# Designing a minibinder against an IrrE N-terminal-like protein

The target is an IrrE N-terminal-like domain-containing protein from an Actinomycetes bacterium.

Target sequence: MALTTYVQNRRQAEDLVRGVGFDGPPVDQYVLAERLNIEIVEMTLPSWFFGVLVNLKGDFYITLNKGMPEHRKNFTLAHEIAHHQLHGAELAYMKNCKRDFFHREADVFAAELCMPTFILKKEAMKWCNDYRWLAKMFAVSETAMVRKLQELGILKNSHYECRS

Starting binder: MSVKSSIEIQKKFSSEKSDLIIEIIEELLELLSSNSDFFGADVPDDDDDDDDTQHRDAIITIDGEIVAVHFVRAPKKH

The predicted pose of the binder on its target:
Amino acid sequence: MALTTYVQNRRQAEDLVRGVGFDGPPVDQYVLAERLNIEIVEMTLPSWFFGVLVNLKGDFYITLNKGMPEHRKNFTLAHEIAHHQLHGAELAYMKNCKRDFFHREADVFAAELCMPTFILKKEAMKWCNDYRWLAKMFAVSETAMVRKLQELGILKNSHYECRS
Amino acid sequence: MSVKSSIEIQKKFSSEKSDLIIEIIEELLELLSSNSDFFGADVPDDDDDDDDTQHRDAIITIDGEIVAVHFVRAPKKH
Repeated sequence: MALTTYVQNRRQAEDLVRGVGFDGPPVDQYVLAERLNIEIVEMTLPSWFFGVLVNLKGDFYITLNKGMPEHRKNFTLAHEIAHHQLHGAELAYMKNCKRDFFHREADVFAAELCMPTFILKKEAMKWCNDYRWLAKMFAVSETAMVRKLQELGILKNSHYECRS
Repeated sequence: MSVKSSIEIQKKFSSEKSDLIIEIIEELLELLSSNSDFFGADVPDDDDDDDDTQHRDAIITIDGEIVAVHFVRAPKKH
């Protein structure tokens, strides 16, 4: 089931972050890529081009648009790492009918890489679920942080309760 | 000349890998720029995770290897 897959993907992402040794935010996706032997090439590119994962006979490269804001670079990098981890062997036969599913899997995994549950639960408790501050700490957008906190049941549908 | 749903690059690998990646990206940009389906992608103000944002994957074949392209094109809401 797709729901079971998302649970497993989130666990795999947390295990990766934990295995590298991150204990607090932000989770630097450049460090993760380096640990996975993925070379990062930054280039000045058109604003519509975020990044790409390239597989050359088992050697992986990620190209990032140098002109992106930091949180977008971090998330874009996490998204391509997710493809590397979840879909690397399957990219050769990715069909149009599964394309949206693979993108959603990658986004779920990337969100966990940027906002690992074991780190976020600790910080959310410490900072009274202040999603604006948490977003800054984790180097993610406020939208991404709110979604993650709601997914975890930490933040309710309409507000958070503590704000500085 | 036909526009393909996948991109083929036939190059001899005589340079260092970093130079090869740059060449691949430059060729990819030319192909995507000439394809109206990828033209003018608008990046949302915030981190856009909505289903309304179009993500385009193009499968690029380089000497029989497969690469995935991920970029964001903001849809026109109508």

None of these binders was made or assayed; all structures and binding effects are computed predictions.

## 1. F38Y

Does F38Y make the starting binder, our baseline, less effective at binding? No, it is predicted to be equally effective. Neither ring at this loop position touches the target steadily, so the added hydroxyl has no evident partner there. The baseline stays.

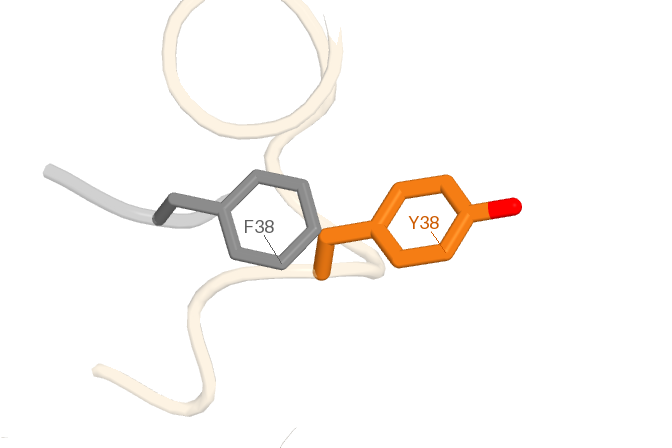
F38Y, with the old binder overlaid on the new pose and no target residue near enough to draw; close-ups show old side chains in gray, new ones in orange and target residues in blue. Dashes in these pictures mark polar contacts in a single prediction; the discussion ignores those that don't recur across predictions.

## 2. S6D

If we make S6D, do we lose affinity? No, predicted affinity is kept. Neither serine nor aspartate in this loop makes a lasting target contact, which probably explains why the charge matters little. The substitution is not retained.

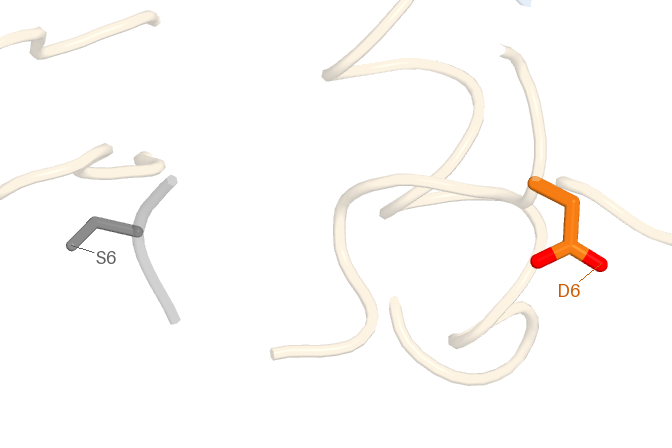
S6D, with the old binder overlaid on the new pose and no target residue within drawing range.

## 3. A41L, I66Q and A68R

What is the verdict on A41L, I66Q and A68R together? Detrimental, by prediction, and the mutant cannot be placed reliably on the target.

In the baseline's second strand, I66 rests against target L91 and A92, while A68 touches L91 and pairs its backbone with target L53. Loop residue A41 has no steady contact. Polar glutamine and bulky arginine may suit this nonpolar patch poorly, but no substitution is tested alone. All are dropped.

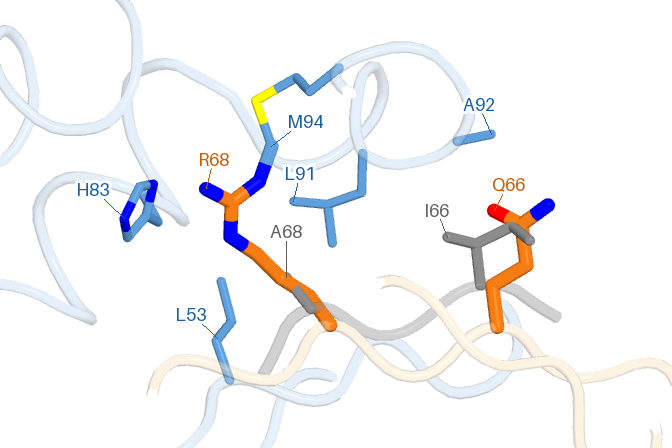
A68R and I66Q beside target L53, H83, L91, A92 and M94.

## 4. K17R, I59W and E65N

Do K17R, I59W and E65N give a better, worse or equivalent binder? The model rates it equivalent.

In the first helix, R17 keeps lysine's salt bridge to target D59 and adds a hydrogen bond to target Y61. In the first strand, I59 only grazes target M94, whereas tryptophan lies against L91 and M94. In the second strand, N65 still touches target K57 but loses glutamate's hydrogen bond to its backbone. Gains and losses may cancel, and the baseline stands.

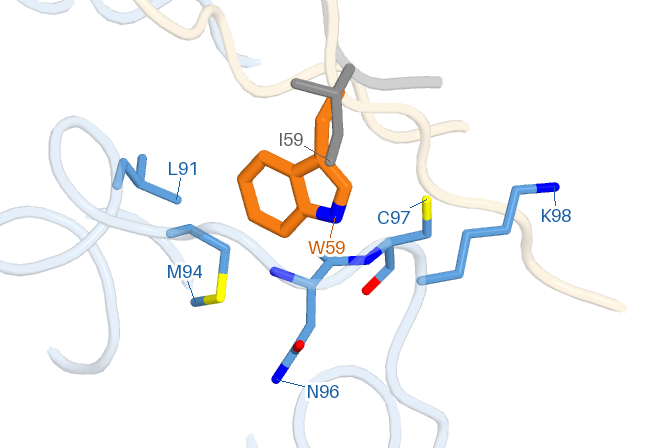
I59W near target L91, M94, N96, C97 and K98.

## 5. I21R

Does I21R weaken binding? No, modelled binding is about the same. Helix residue I21 packs against target Y61. Arginine keeps that contact, adds target V41 and forms a salt bridge with target E39 as the pose shifts. Its long hydrocarbon stem can plausibly stand in for isoleucine, but I21 stays.

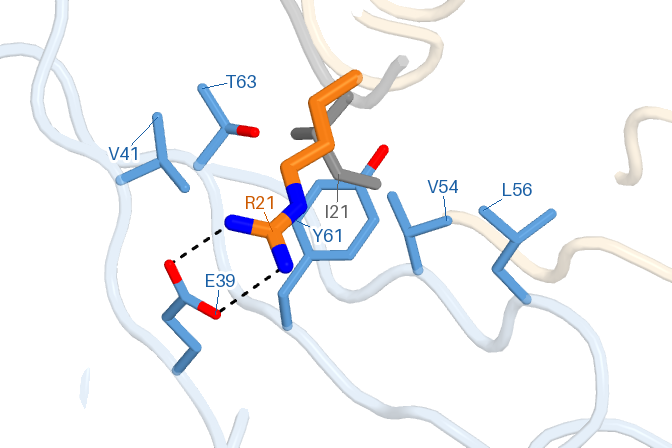
I21R among target E39, V41, V54, L56, Y61 and T63.

## 6. I24L

Does I24L cost affinity? No, computed affinity holds. Helix residue I24 sits against target L56, while leucine only brushes target V54. The binder moves, and its D57 loses a hydrogen bond to target H103. This similar hydrophobic side chain seems tolerated, but is not adopted.

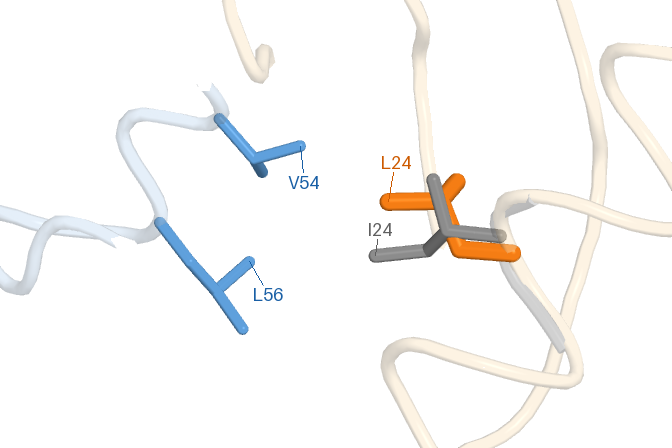
I24L next to target V54 and L56.

## 7. F13M, F38Y and R73V

How should we judge F13M, F38Y and R73V combined? Beneficial, according to the prediction, and this mutant becomes the baseline.

At the end of the second strand, R73 has no steady partner, but valine packs against target W48 and F49. Y38 now reaches W48 too, while loop position 13 remains without stable contact. The pose shifts, binder D51 forms a salt bridge with target R147, and binder A68 pairs its backbone with target N55, although a few other contacts are lost.

Covering the aromatic pair with nonpolar atoms may explain the gain. Still, F38Y alone was neutral and the other two are not isolated, so the credit belongs to the set.

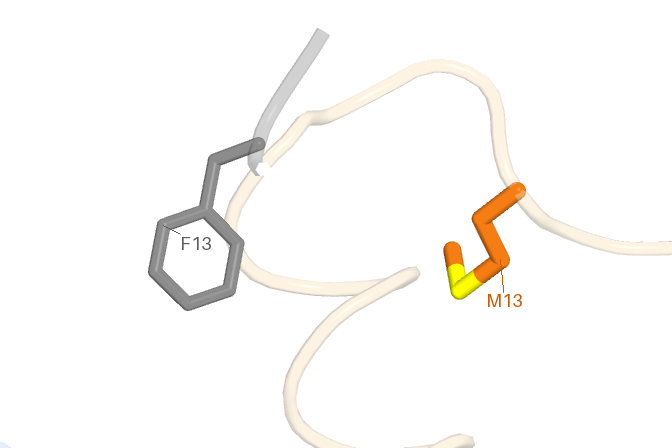
F13M, with the old binder overlaid on the new pose and no target residue close enough to show.

## 8. I24E, A68G and A74V

Is the binder better, worse or equivalent with I24E, A68G and A74V? It is predicted to be worse, with no dependable bound arrangement.

In the baseline, I24 touches target V54, and A68 contacts target N55 and A92. Loop residue A74 forms a backbone hydrogen bond with target W48 and packs against W48 and F50. Glutamate could bury a charge, glycine could loosen the strand, and valine could crowd the aromatics. These possibilities cannot be separated, and the mutant is discarded.

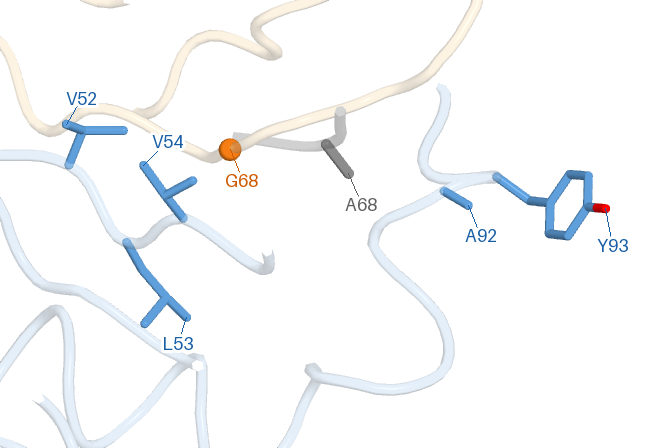
A68G with target V52, L53, V54, A92 and Y93.

## 9. L20M, L28W and H70Y

Do L20M, L28W and H70Y render the binder less effective? Yes, in the prediction, which finds no convincing way to dock it.

On the baseline's helix, L20 touches target L56, and L28 touches target F49 and V52. Strand residue H70 pairs its backbone with target L53 and hydrogen-bonds to target E80 and H83. The larger rings may not fit these sites, though no single culprit can be named. The baseline remains.

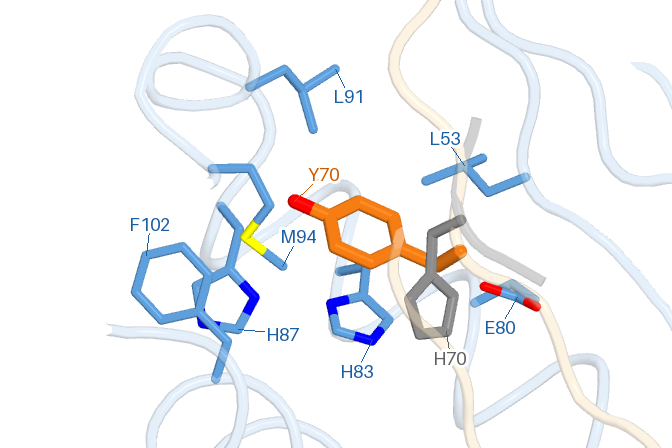
H70Y surrounded by target L53, E80, H83, H87, L91, M94 and F102.

## 10. L28Q

If we make L28Q, does affinity suffer? Yes, predicted affinity falls. Leucine packs against target F49 and V52, whereas glutamine holds no steady contact. Nearby, binder V69 also loses V52. A polar amide is probably a poor match for this greasy surface, so L28 is kept.

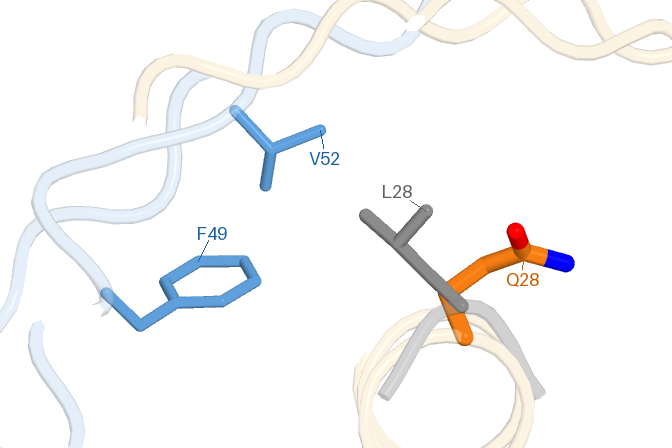
L28Q facing target F49 and V52.

## 11. I59W

What is the verdict on I59W alone? Detrimental to modelled binding. Isoleucine scarcely reaches target A92, while tryptophan packs against A92 and K95. However, binder Y38 loses target W48, and binder D51 loses its salt bridge to target R147.

The ring may gain local contact at a cost elsewhere. Mutant 4 tolerated it with other substitutions on the earlier baseline, so the harm appears to depend on context. I59 stays.

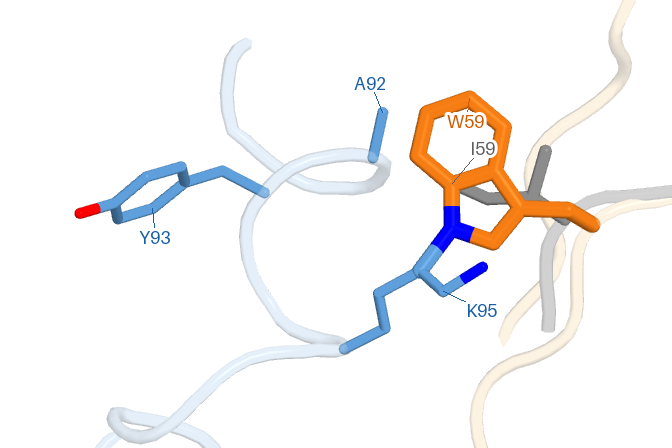
I59W alongside target A92, Y93 and K95.

## 12. L29A, D49Q and V67A

Are we better off, worse off or level with L29A, D49Q and V67A? Level, by prediction.

On the helix, A29 retains leucine's contacts with target P46 and F49. Loop residue D49 only skims target H71, and glutamine has no steady partner. Strand residue V67 lightly touches target V54, N55 and L56, while alanine makes a backbone hydrogen bond with N55. The pose shifts and the helix trades contacts, perhaps accommodating the smaller side chains. Nothing is carried forward.

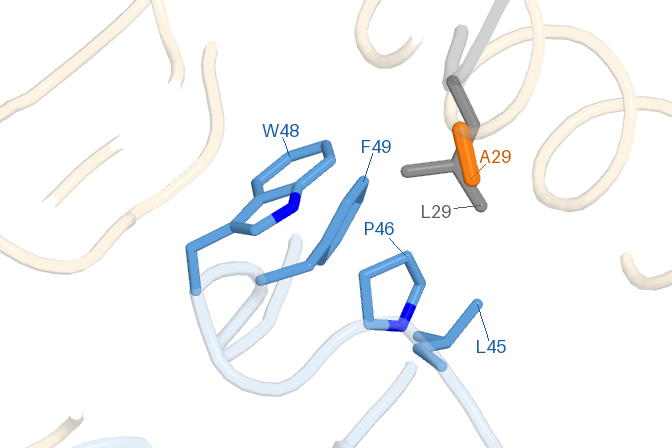
L29A near target L45, P46, W48 and F49.

## 13. Q10D, H55E and H70N

Do Q10D, H55E and H70N make binding less effective? No, it is expected to be about equally effective.

Loop position 10 has no steady contact either way. In the first strand, H55 hydrogen-bonds to target H79; glutamate bonds to both H79 and H83, but lies near the like-charged target D107. N70 preserves histidine's bonds to target L53 and H83 and loses the one to E80. These effects may offset one another, and the baseline is unchanged.

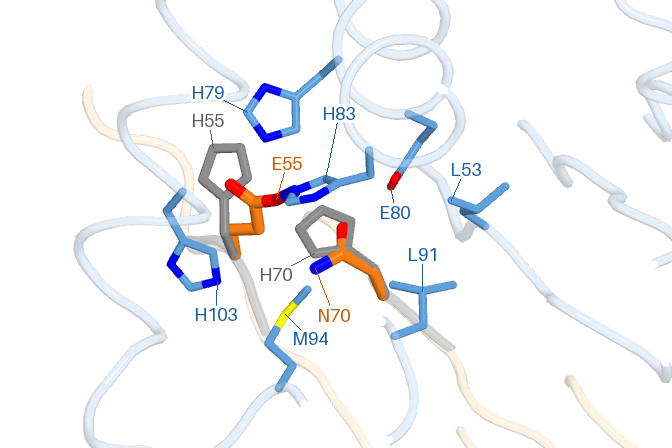
H70N and H55E amid target L53, H79, E80, H83, L91, M94 and H103.

## 14. H70N

Do we lose affinity with H70N alone? No, the model has it holding steady. Asparagine again keeps the backbone pairing with target L53 and the hydrogen bond to target H83, while giving up E80. A compact polar side chain seems sufficient in this setting, but with no advantage, H70 remains.

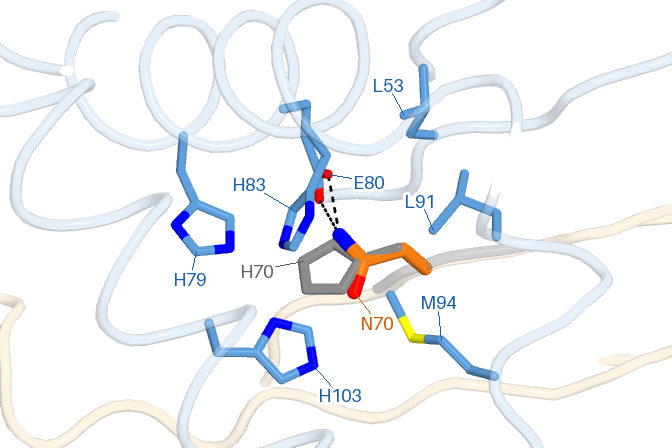
H70N with target L53, H79, E80, H83, L91, M94 and H103.

## 15. H55E

And the verdict on H55E alone? Strongly beneficial in the prediction, making this the new baseline.

Glutamate keeps histidine's contacts with target H79 and H103 and adds a hydrogen bond to target H83. Elsewhere, binder F39, D46 and D49 gain contacts with target W48, P69 and T143, respectively. A carboxylate can accept hydrogen bonds from two histidines, which may outweigh repulsion from target D107.

Yet mutant 13 made the same two bonds without improving. The benefit may require binder H70, although Q10D was also present there, and the contacts do not settle the matter.

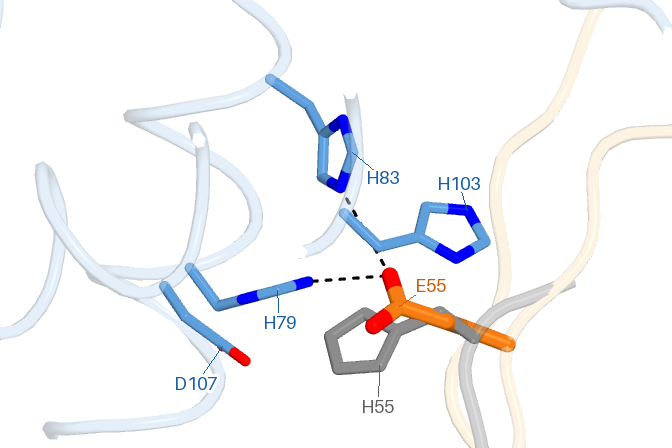
H55E with target H79, H83, H103 and D107.

## What the target wants from a binder

The best design is mutant 15, carrying F13M, F38Y, H55E and R73V. It is predicted to bind far better than the starting binder, with a confidently modelled interface.

Final sequence: MSVKSSIEIQKKMSSEKSDLIIEIIEELLELLSSNSDYFGADVPDDDDDDDDTQERDAIITIDGEIVAVHFVVAPKKH

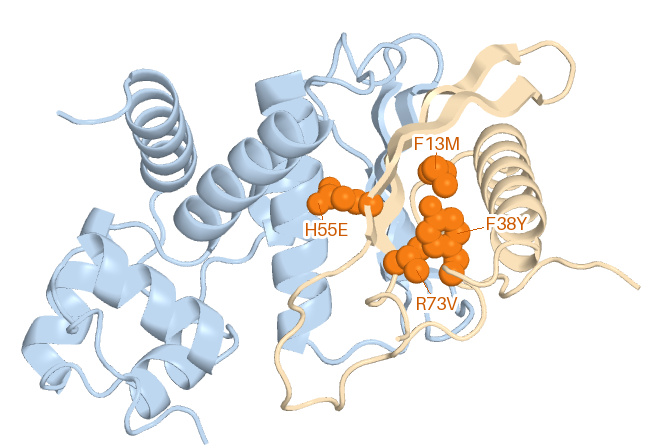
The final complex, with the target in pale blue, the binder in pale orange and side chains that differ from the start as orange spheres.

The predictions favor glutamate at binder position 55, facing target H79 and H83, with H70 retained to bond with target E80 and H83. They also favor a strand whose backbone pairs with the target through binder A68, H70, V72 and A74.

Around this core, the favored side chains are largely nonpolar: binder L28 against target F49 and V52, and binder Y38 and V73 against target W48. Acidic binder loop residues D50 and D51 complement target R72 and R147. Binder positions 6, 21, 24 and 29 accept the particular replacements seen in the neutral mutants.

The predictions argue against glutamine at binder position 28 and, once the pose has shifted as in mutant 7, tryptophan at 59. Arginine or glycine at 68, glutamate at 24 and large rings at 28 or 70 also call for caution, though each appears only in combination with other substitutions.